# A helical minibinder against a VOC family protein

A phenylalanine on a β-strand lent an aromatic surface to the binding site on this target, a VOC family protein from Actinomycetes. Nearby lay a loop bearing acidic side chains and a helix close to the C-terminus. All structures and binding effects described here were computed, and only experiments could confirm them.

Target sequence: MILKTYARLWADDLTTALPLLERLTGKCPDLQFAFDEIELAAIGDFLVIAGPAEERARYAHATATVIVSDLDQARAALDEAGAEVTREESTSATGRFFYARHRGGVEAEYVEWKQEVRRQVLGA

Starting binder, 92 residues: SENPEEVERIMREAEEEAGGDPEAMYNIILSLLFRHALTLEKPVRKLLRKQAFELQLEYGEIRDSMSDEELRAFFRRRGEKIKEALREAEAQ

Predicted starting complex, target first:
């Protein structure tokens, strides 16, 4: 069900944020993409979210991005557990996603990747 | 406009900086394309971001199965495709 979980990091731009992470992981990002006015890079277990402060603040309420094999099953499990969908399903260059707040107040993004994106990052 | 010319410059610069090494070319091309997109107005920015993302996915699929010469040709083909997409967007 859960394939990978990213801790979110915030930055003004990717060029300032990535060098340390590249040194610590020893490799380049697995994936780069954009959404609205922000740029994102997946590297190791981090998702770097970069852009003007006012733009990235729209996403700062969530602490994690959780990649799942089946978004509909994840939605059903979250509903049964009493989580609240805070942003309804939409799409991005990488696939389908929504945001949900768990009991206790922690909020995360849930993502089902397109097959080609999943294959590129995970090999399957 | 200046956008197709900038893409041509990016492709040429990447090959020169990389000494023709495909993995280095790929990383430079992606970085410069996403950075260039930041300078563009929203419709053209979205188009260039889509093109850079597709290049990323296609390279990932072929990098282990093609020779260095074939990969360099791939970058040239994608550069031409991106320039054409930008020209079409400008004509609308």
């Amino acid at each position: 069900m859960i394939l990978k979980t990213y801790a979110r990091l915030w930055a003004d731009d990717l060029t300032t944020a990535l060098p340390l992470l590249e040194r610590l992981t020893g490799k380049c990002p697995d994936l780069q993409f954009a959404f609205d006015e922000i740029e994102l890079a997946a590297i190791g277990d981090f998702l770097v979210i970069a852009g003007p402060a006012e733009e990235r603040a729209r996403y700062a309420h969530a602490t994690a991005t959780v990649i799942v094999s089946d978004l509909d099953q994840a939605r059903a499990a979250l509903d049964e557990a009493g989580a609240e969908v805070t942003r309804e399903e939409s799409t991005s260059a990488t696939g389908r996603f929504f945001y949900a707040r768990h009991r206790g107040g922690v909020e995360a993004e849930y993502v089902e990747w397109k097959q080609e994106v999943r294959r590129q990052v995970l090999g399957a | 406009s200046e956008n197709p010319e900038e893409v041509e410059r990016i492709m040429r610069e990447a090959e020169e900086e990389a000494g023709g090494d495909p993995e280095a070319m790929y990383n430079i091309i992606l970085s410069l394309l996403f950075r260039h997109a930041l300078t563009l107005e929203k419709p053209v920015r979205k188009l260039l971001r889509k093109q850079a993302f597709e290049l990323q996915l296609e390279y990932g699929e072929i990098r282990d199965s093609m020779s260095d010469e074939e990969l360099r040709a791939f970058f040239r083909r994608r550069g031409e495709k991106i320039k054409e997409a930008l020209r079409e967007a400008e004509a609308q």

In the starting model, the binder met the target with its second and third helices. Binder residues Phe34 and Phe53 both rested against the target's strand phenylalanine, Phe33, with aliphatic contacts, hydrogen bonds and salt bridges completing the interface. Each candidate carried one mutation and was compared with the template, meaning the best design up to that point.

## Methionine in place of Gln56

With methionine in place of Gln56, predicted recognition of the target was far poorer. From the binder's third helix, the glutamine had lain against target Leu31 and hydrogen-bonded to the backbone of Gln32. The candidate could not be placed confidently on the target. Methionine has a similar reach but no amide, so the missing hydrogen bond was a plausible cause.

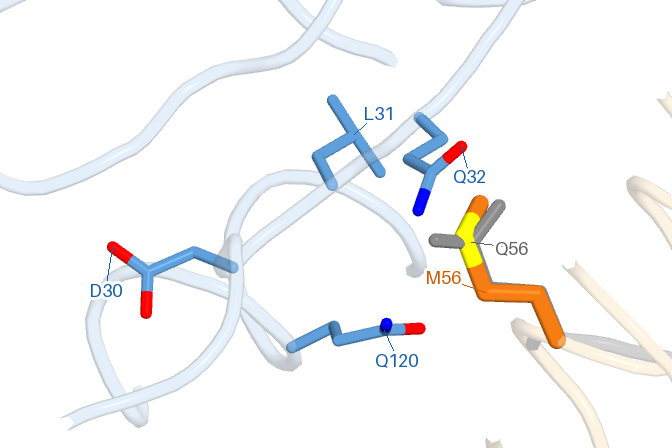
Methionine (orange) in place of Gln56 (gray), overlaid on the template's pose, with target Asp30, Leu31, Gln32 and Gln120 in blue. Dashes in these pictures mark polar contacts in a single prediction; a bond that most other predictions lack is treated as absent in the text.

## Serine in place of Phe34

Serine in place of Phe34 diminished predicted affinity relative to the template. The ring, on the second helix, had covered target Gln32 and Phe33, and no reliable binding arrangement emerged without it. A small, polar serine probably left this stretch of strand uncovered.

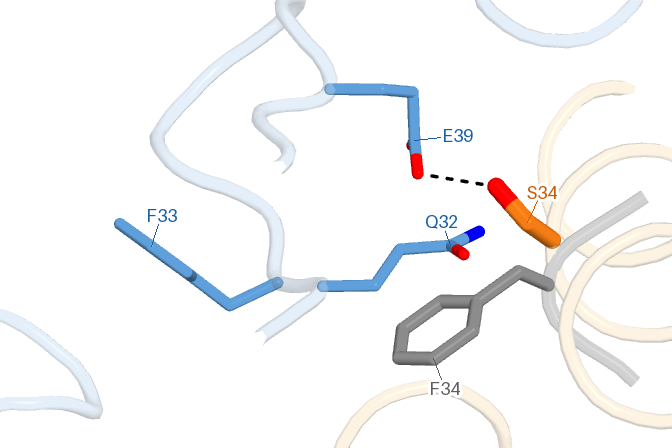
Serine in place of Phe34, with target Gln32, Phe33 and Glu39.

## Glutamate in place of Arg45

Modelled binding with glutamate in place of Arg45 trailed far behind that of the template. The arginine, on the third helix, had formed a salt bridge with Glu37 in the target's acidic loop. The candidate's position was uncertain, but reversing the charge presumably turned attraction into repulsion.

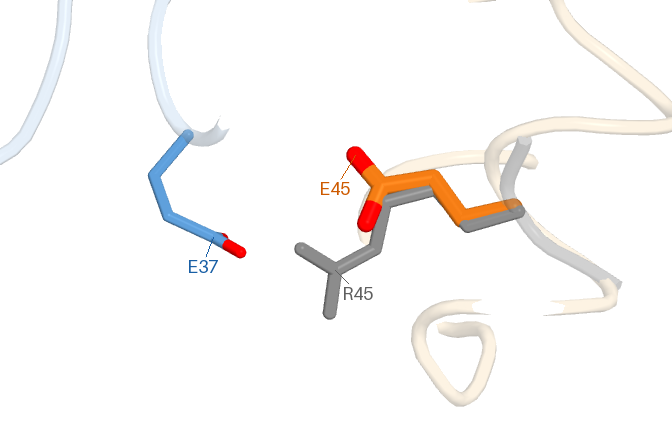
Glutamate in place of Arg45, overlaid on the template's pose, with target Glu37.

## Alanine in place of Leu57

Alanine in place of Leu57 likely made a much poorer binder than the template. The leucine had extended from the third helix to Glu116 and Val117 on the target's C-terminal helix. No dependable model of the complex resulted, perhaps because a methyl group could not span that gap.

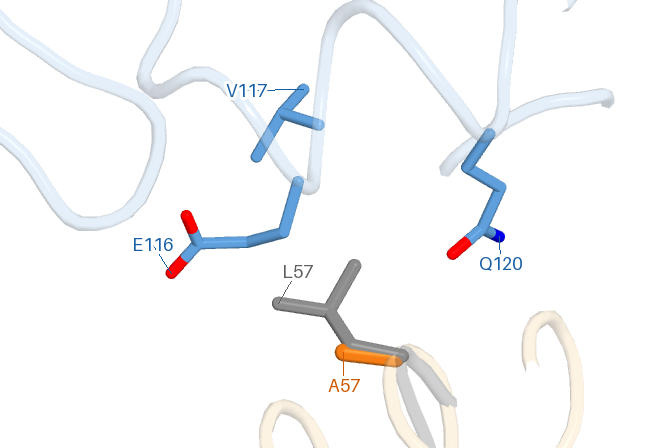
Alanine in place of Leu57, overlaid on the template's pose, with target Glu116, Val117 and Gln120.

## Leucine in place of Phe53

With leucine in place of Phe53, computed recognition was much poorer. This third-helix phenylalanine had nestled against target Phe33 and the loop residues Ala93 and Thr94, whereas the candidate found no convincing fit. Since leucine is also nonpolar, the result suggested that the size or flat face of the ring mattered.

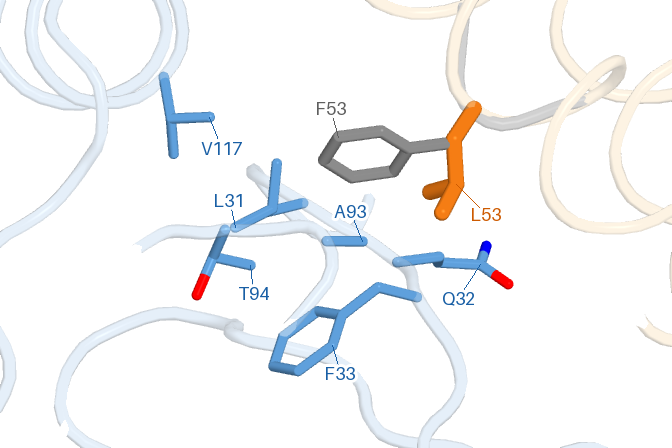
Leucine in place of Phe53, overlaid on the template's pose, with target residues including Phe33, Ala93 and Thr94.

## Lysine in place of Phe34

Lysine in place of Phe34 sharply diminished predicted affinity relative to the template. The mutation removed the ring that had met target Gln32 and Phe33, and left the binding geometry unresolved. Lysine may have added the cost of partly burying a charge to the loss of aromatic packing already seen with serine.

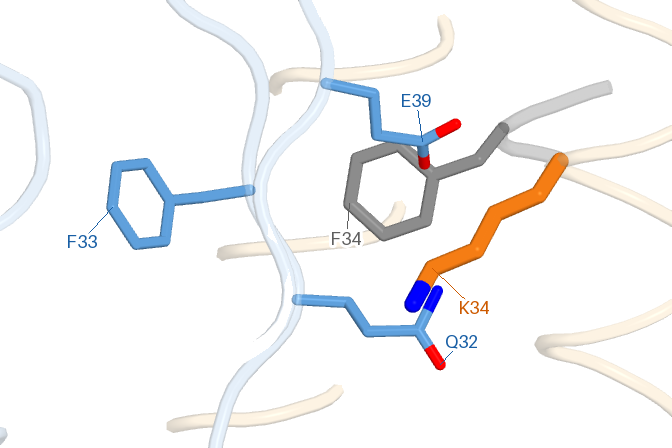
Lysine in place of Phe34, with target Gln32, Phe33 and Glu39.

## Valine in place of Leu57

Predicted binding with valine in place of Leu57 trailed that of the template. No trustworthy contacts could be assigned to the candidate. Valine kept the hydrocarbon character but, being shorter and branched nearer the backbone, probably reached target Glu116 and Val117 less well than leucine had. The setback was smaller than with alanine.

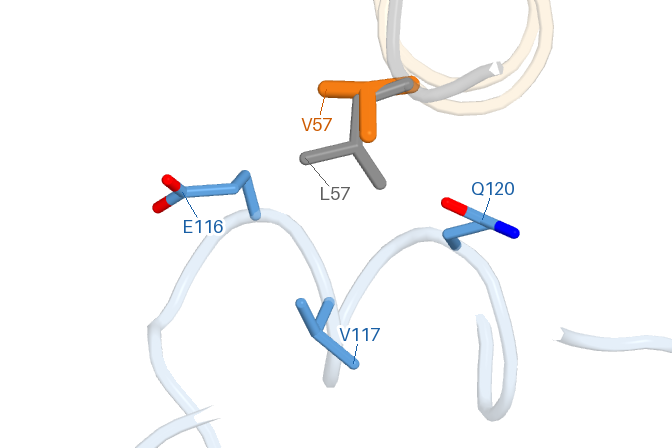
Valine in place of Leu57, with target Glu116, Val117 and Gln120.

## Aspartate in place of Phe53

Aspartate in place of Phe53 was expected to give a far poorer binder than the template, and no clear binding mode appeared. A short carboxylate, which favors contact with water, seemed ill suited to the largely nonpolar surface that target Phe33, Ala93 and Thr94 had offered the ring.

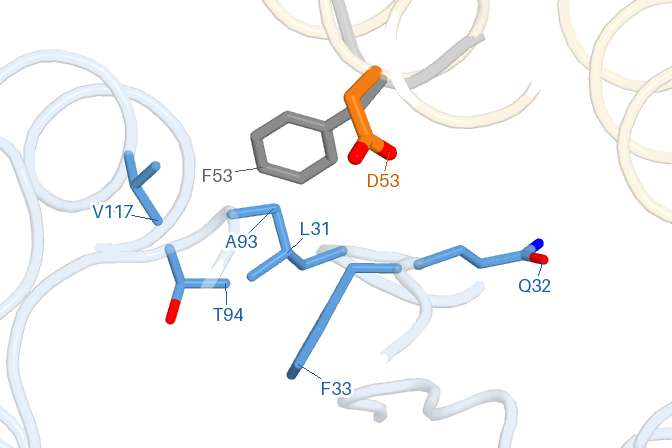
Aspartate in place of Phe53, overlaid on the template's pose, with target residues including Phe33, Ala93 and Thr94.

## Lysine in place of Leu57

With lysine in place of Leu57, modelled recognition was far poorer. Although the leucine had touched target Glu116, a possible partner for a positive charge, the candidate had no well-defined placement. The original contact probably relied on nonpolar packing against Val117 and the carbon atoms of the glutamate.

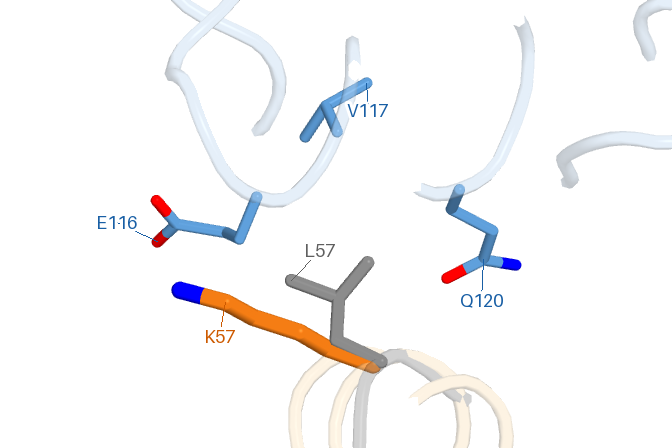
Lysine in place of Leu57, overlaid on the template's pose, with target Glu116, Val117 and Gln120.

## Asparagine in place of Arg49

Asparagine in place of Arg49 retained roughly the template's predicted affinity. The third-helix arginine had leaned on target Ala34 and hydrogen-bonded to the backbone of Asp36. Asparagine instead touched and hydrogen-bonded to target Gln32, and the binder shifted.

Binder Phe34 left target Phe33 and picked up Pro29 and Leu31, binder Leu38 moved from target Glu39 to Leu18, and binder Arg45 lost its salt bridge to Glu37. Gains and losses apparently balanced, and the mutation was not carried forward.

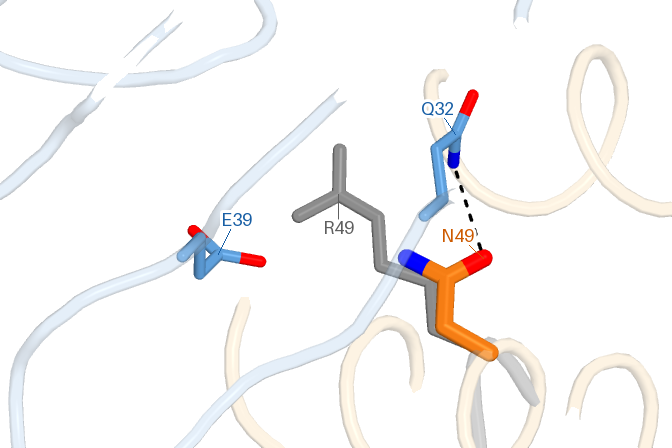
Asparagine in place of Arg49, with the template overlaid on the new pose, beside target Gln32 and Glu39.

## Glutamine in place of Leu57

Computed binding with glutamine in place of Leu57 fell far short of the template's. Leucine's packing on target Glu116 and Val117 gave way to an uncertain complex. Glutamine was long enough to reach, which pointed to polarity or shape as the difficulty.

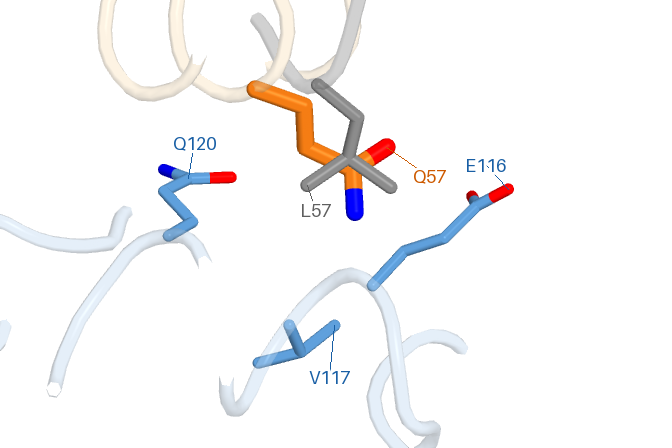
Glutamine in place of Leu57, with target Glu116, Val117 and Gln120.

## Threonine in place of Leu57

Threonine in place of Leu57 likely produced a much poorer binder than the template, with no credible arrangement on the target. Threonine resembles valine in shape yet fared worse, suggesting that a hydroxyl beside target Glu116 and Val117 compounded the loss of leucine's reach.

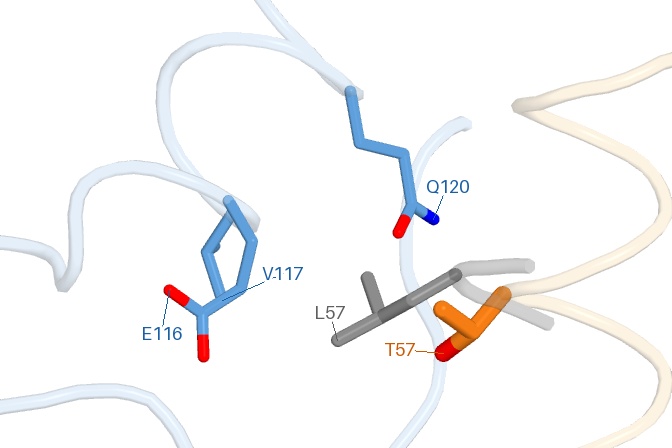
Threonine in place of Leu57, with target Glu116, Val117 and Gln120.

## Glutamate in place of Lys42

With glutamate in place of Lys42, predicted recognition was poorer. This third-helix lysine had shared target Glu37 with binder Arg45 as a salt-bridge partner. The candidate's orientation remained in doubt, but repulsion between acids again offered an explanation, with a smaller penalty than at position 45.

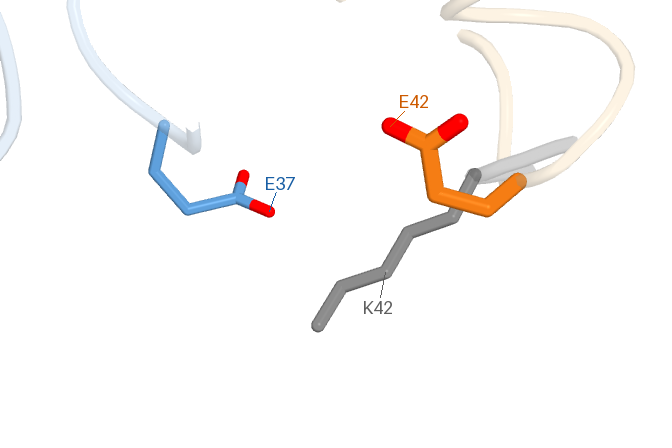
Glutamate in place of Lys42, overlaid on the template's pose, with target Glu37.

## Lysine in place of Leu38

Lysine in place of Leu38 improved predicted affinity over the template. The second-helix leucine had simply rested against target Glu39. Lysine preserved that packing and added salt bridges to target Asp13 and Glu39, while binder Leu57 gained contact with target Gln120. A hydrocarbon stem ending in a positive charge appeared to suit this acidic patch, and the candidate became the template.

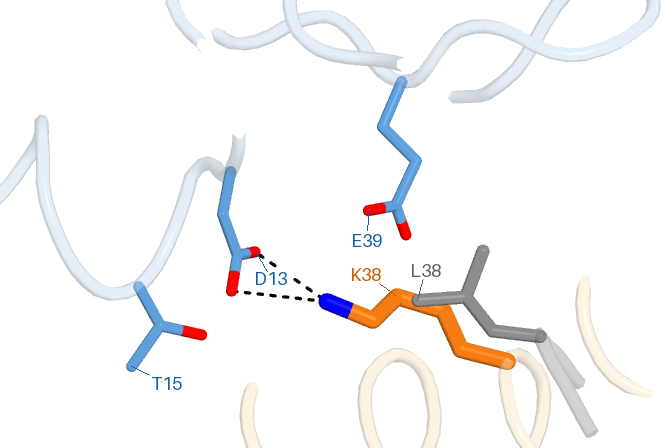
Lysine in place of Leu38, with target Asp13, Thr15 and Glu39.

## Glutamine in place of Leu57, revisited

Modelled binding with glutamine in place of Leu57 lagged far behind that of the new template. Here the leucine had lain against target Val117 and Gln120, and once more the glutamine candidate could not be positioned reliably. The salt bridges from binder Lys38 seemingly could not compensate for the lost nonpolar packing.

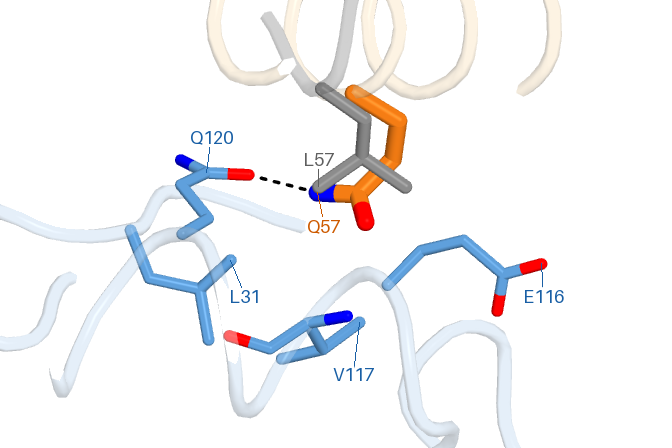
Glutamine in place of Leu57, with target Leu31, Glu116, Val117 and Gln120.

## Lysine in place of Gln56

Lysine in place of Gln56 was expected to make a far poorer binder than the template, and its contacts could not be established. Glutamine had fitted against target Leu31 while bonding to the Gln32 backbone. Lysine can donate hydrogen bonds but cannot accept them, so this result and the one for methionine suggested a need for the neutral amide.

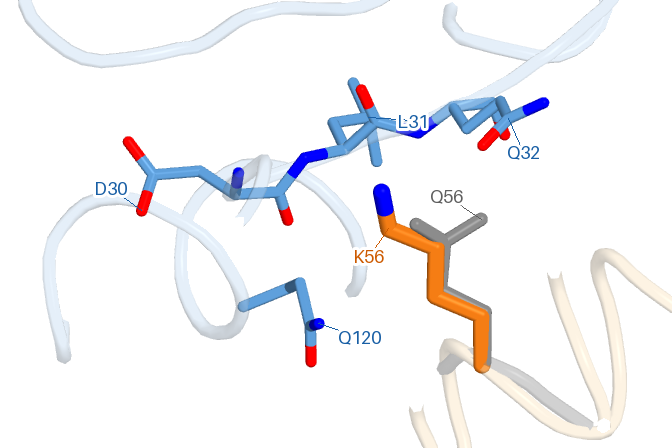
Lysine in place of Gln56, overlaid on the template's pose, with target Asp30, Leu31, Gln32 and Gln120.

## Arginine in place of Leu30

With arginine in place of Leu30, predicted recognition was better. The leucine, on the second helix, had made no consistent contact with the target. Arginine lay against target Pro29 and Gln32 and hydrogen-bonded to the latter. Its length and polar tip probably brought an unused position into the interface. The mutation joined Lys38 in the template.

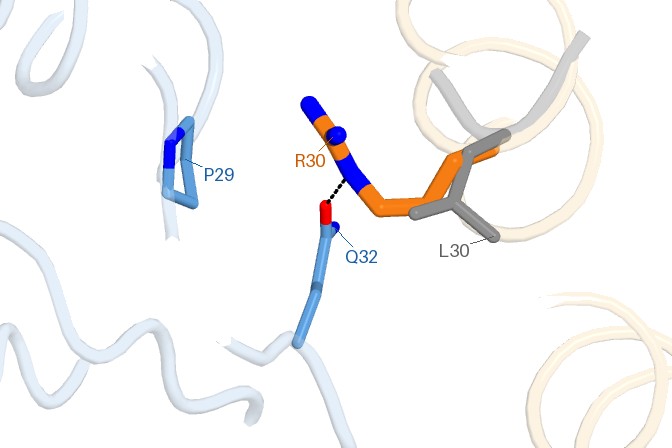
Arginine in place of Leu30, with target Pro29 and Gln32.

## Phenylalanine in place of Tyr26

Phenylalanine in place of Tyr26 improved computed affinity over the template. The second-helix tyrosine had only grazed target Gln120, and phenylalanine, lacking the hydroxyl, made no persistent target contact. One helical turn away, binder Arg30 switched its hydrogen bond from target Gln32 to the backbone of Pro29. These contacts did not clearly explain the gain. The candidate became the template.

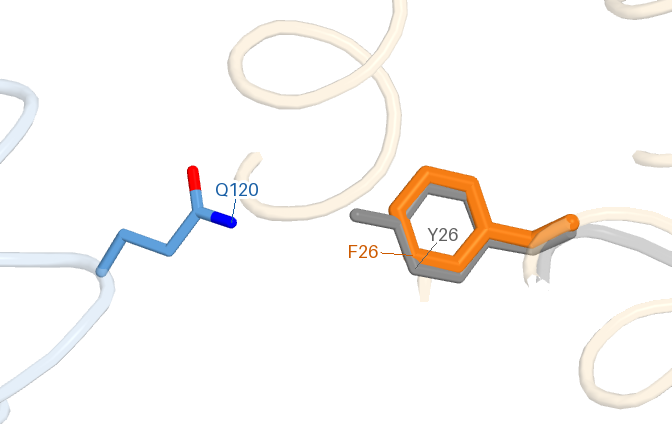
Phenylalanine in place of Tyr26, with target Gln120.

## Isoleucine in place of Phe53

Predicted binding with isoleucine in place of Phe53 trailed the template's by a wide margin. The ring had still occupied the surface formed by target Phe33, Ala93 and Thr94, and no secure fit was found without it. As with leucine, a branched aliphatic group apparently could not replace a broad aromatic face.

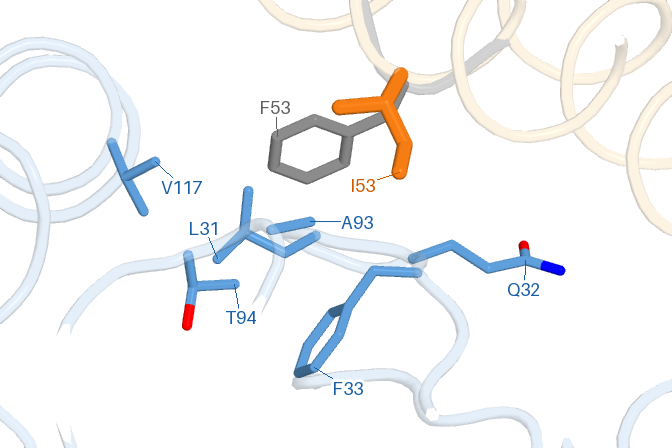
Isoleucine in place of Phe53, overlaid on the template's pose, with target residues including Phe33, Ala93 and Thr94.

## The resulting design

The best design combined phenylalanine in place of Tyr26, arginine in place of Leu30 and lysine in place of Leu38, all on the second helix. It was predicted to bind far better than the starting design, and its interface was modelled with confidence.

Final sequence: SENPEEVERIMREAEEEAGGDPEAMFNIIRSLLFRHAKTLEKPVRKLLRKQAFELQLEYGEIRDSMSDEELRAFFRRRGEKIKEALREAEAQ

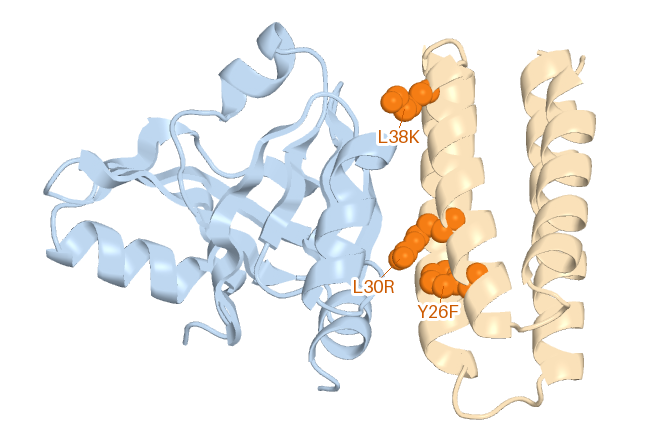
The whole final complex, with the target in pale blue, the binder in pale orange and the side chains that differ from the start as orange spheres.

## What the target asked of a binder

The predictions favored a binder core of Phe34 and Phe53 against target Phe33, Gln56 bonded to the backbone of target Gln32, and Leu57 against the helix around target Val117. Every replacement tried at these positions was unfavorable, which argued for aromatic rings at 34 and 53, a neutral amide at 56 and a nonpolar side chain with leucine's reach at 57.

Around that core, the predictions favored positive charges facing the target's acids, with Lys38 at Asp13 and Glu39, and Arg45 at Glu37. They also preferred arginine at binder position 30, reaching target Pro29 and Gln32, and, for unclear reasons, phenylalanine at 26. Position 49 tolerated asparagine, with a shift of the binder. Binder Asn27 on target Cys28 and the salt bridge from binder Glu61 to target Arg119 persisted but were never tested.

The changes to avoid, on this computed evidence, were aliphatic or acidic substitutes for Phe53, small polar or charged ones for Phe34, loss of the amide at 56, and shorter or more polar side chains at 57. Glutamate was also disfavored at 45 and 42, although the salt bridge from Lys42 was not among the final contacts.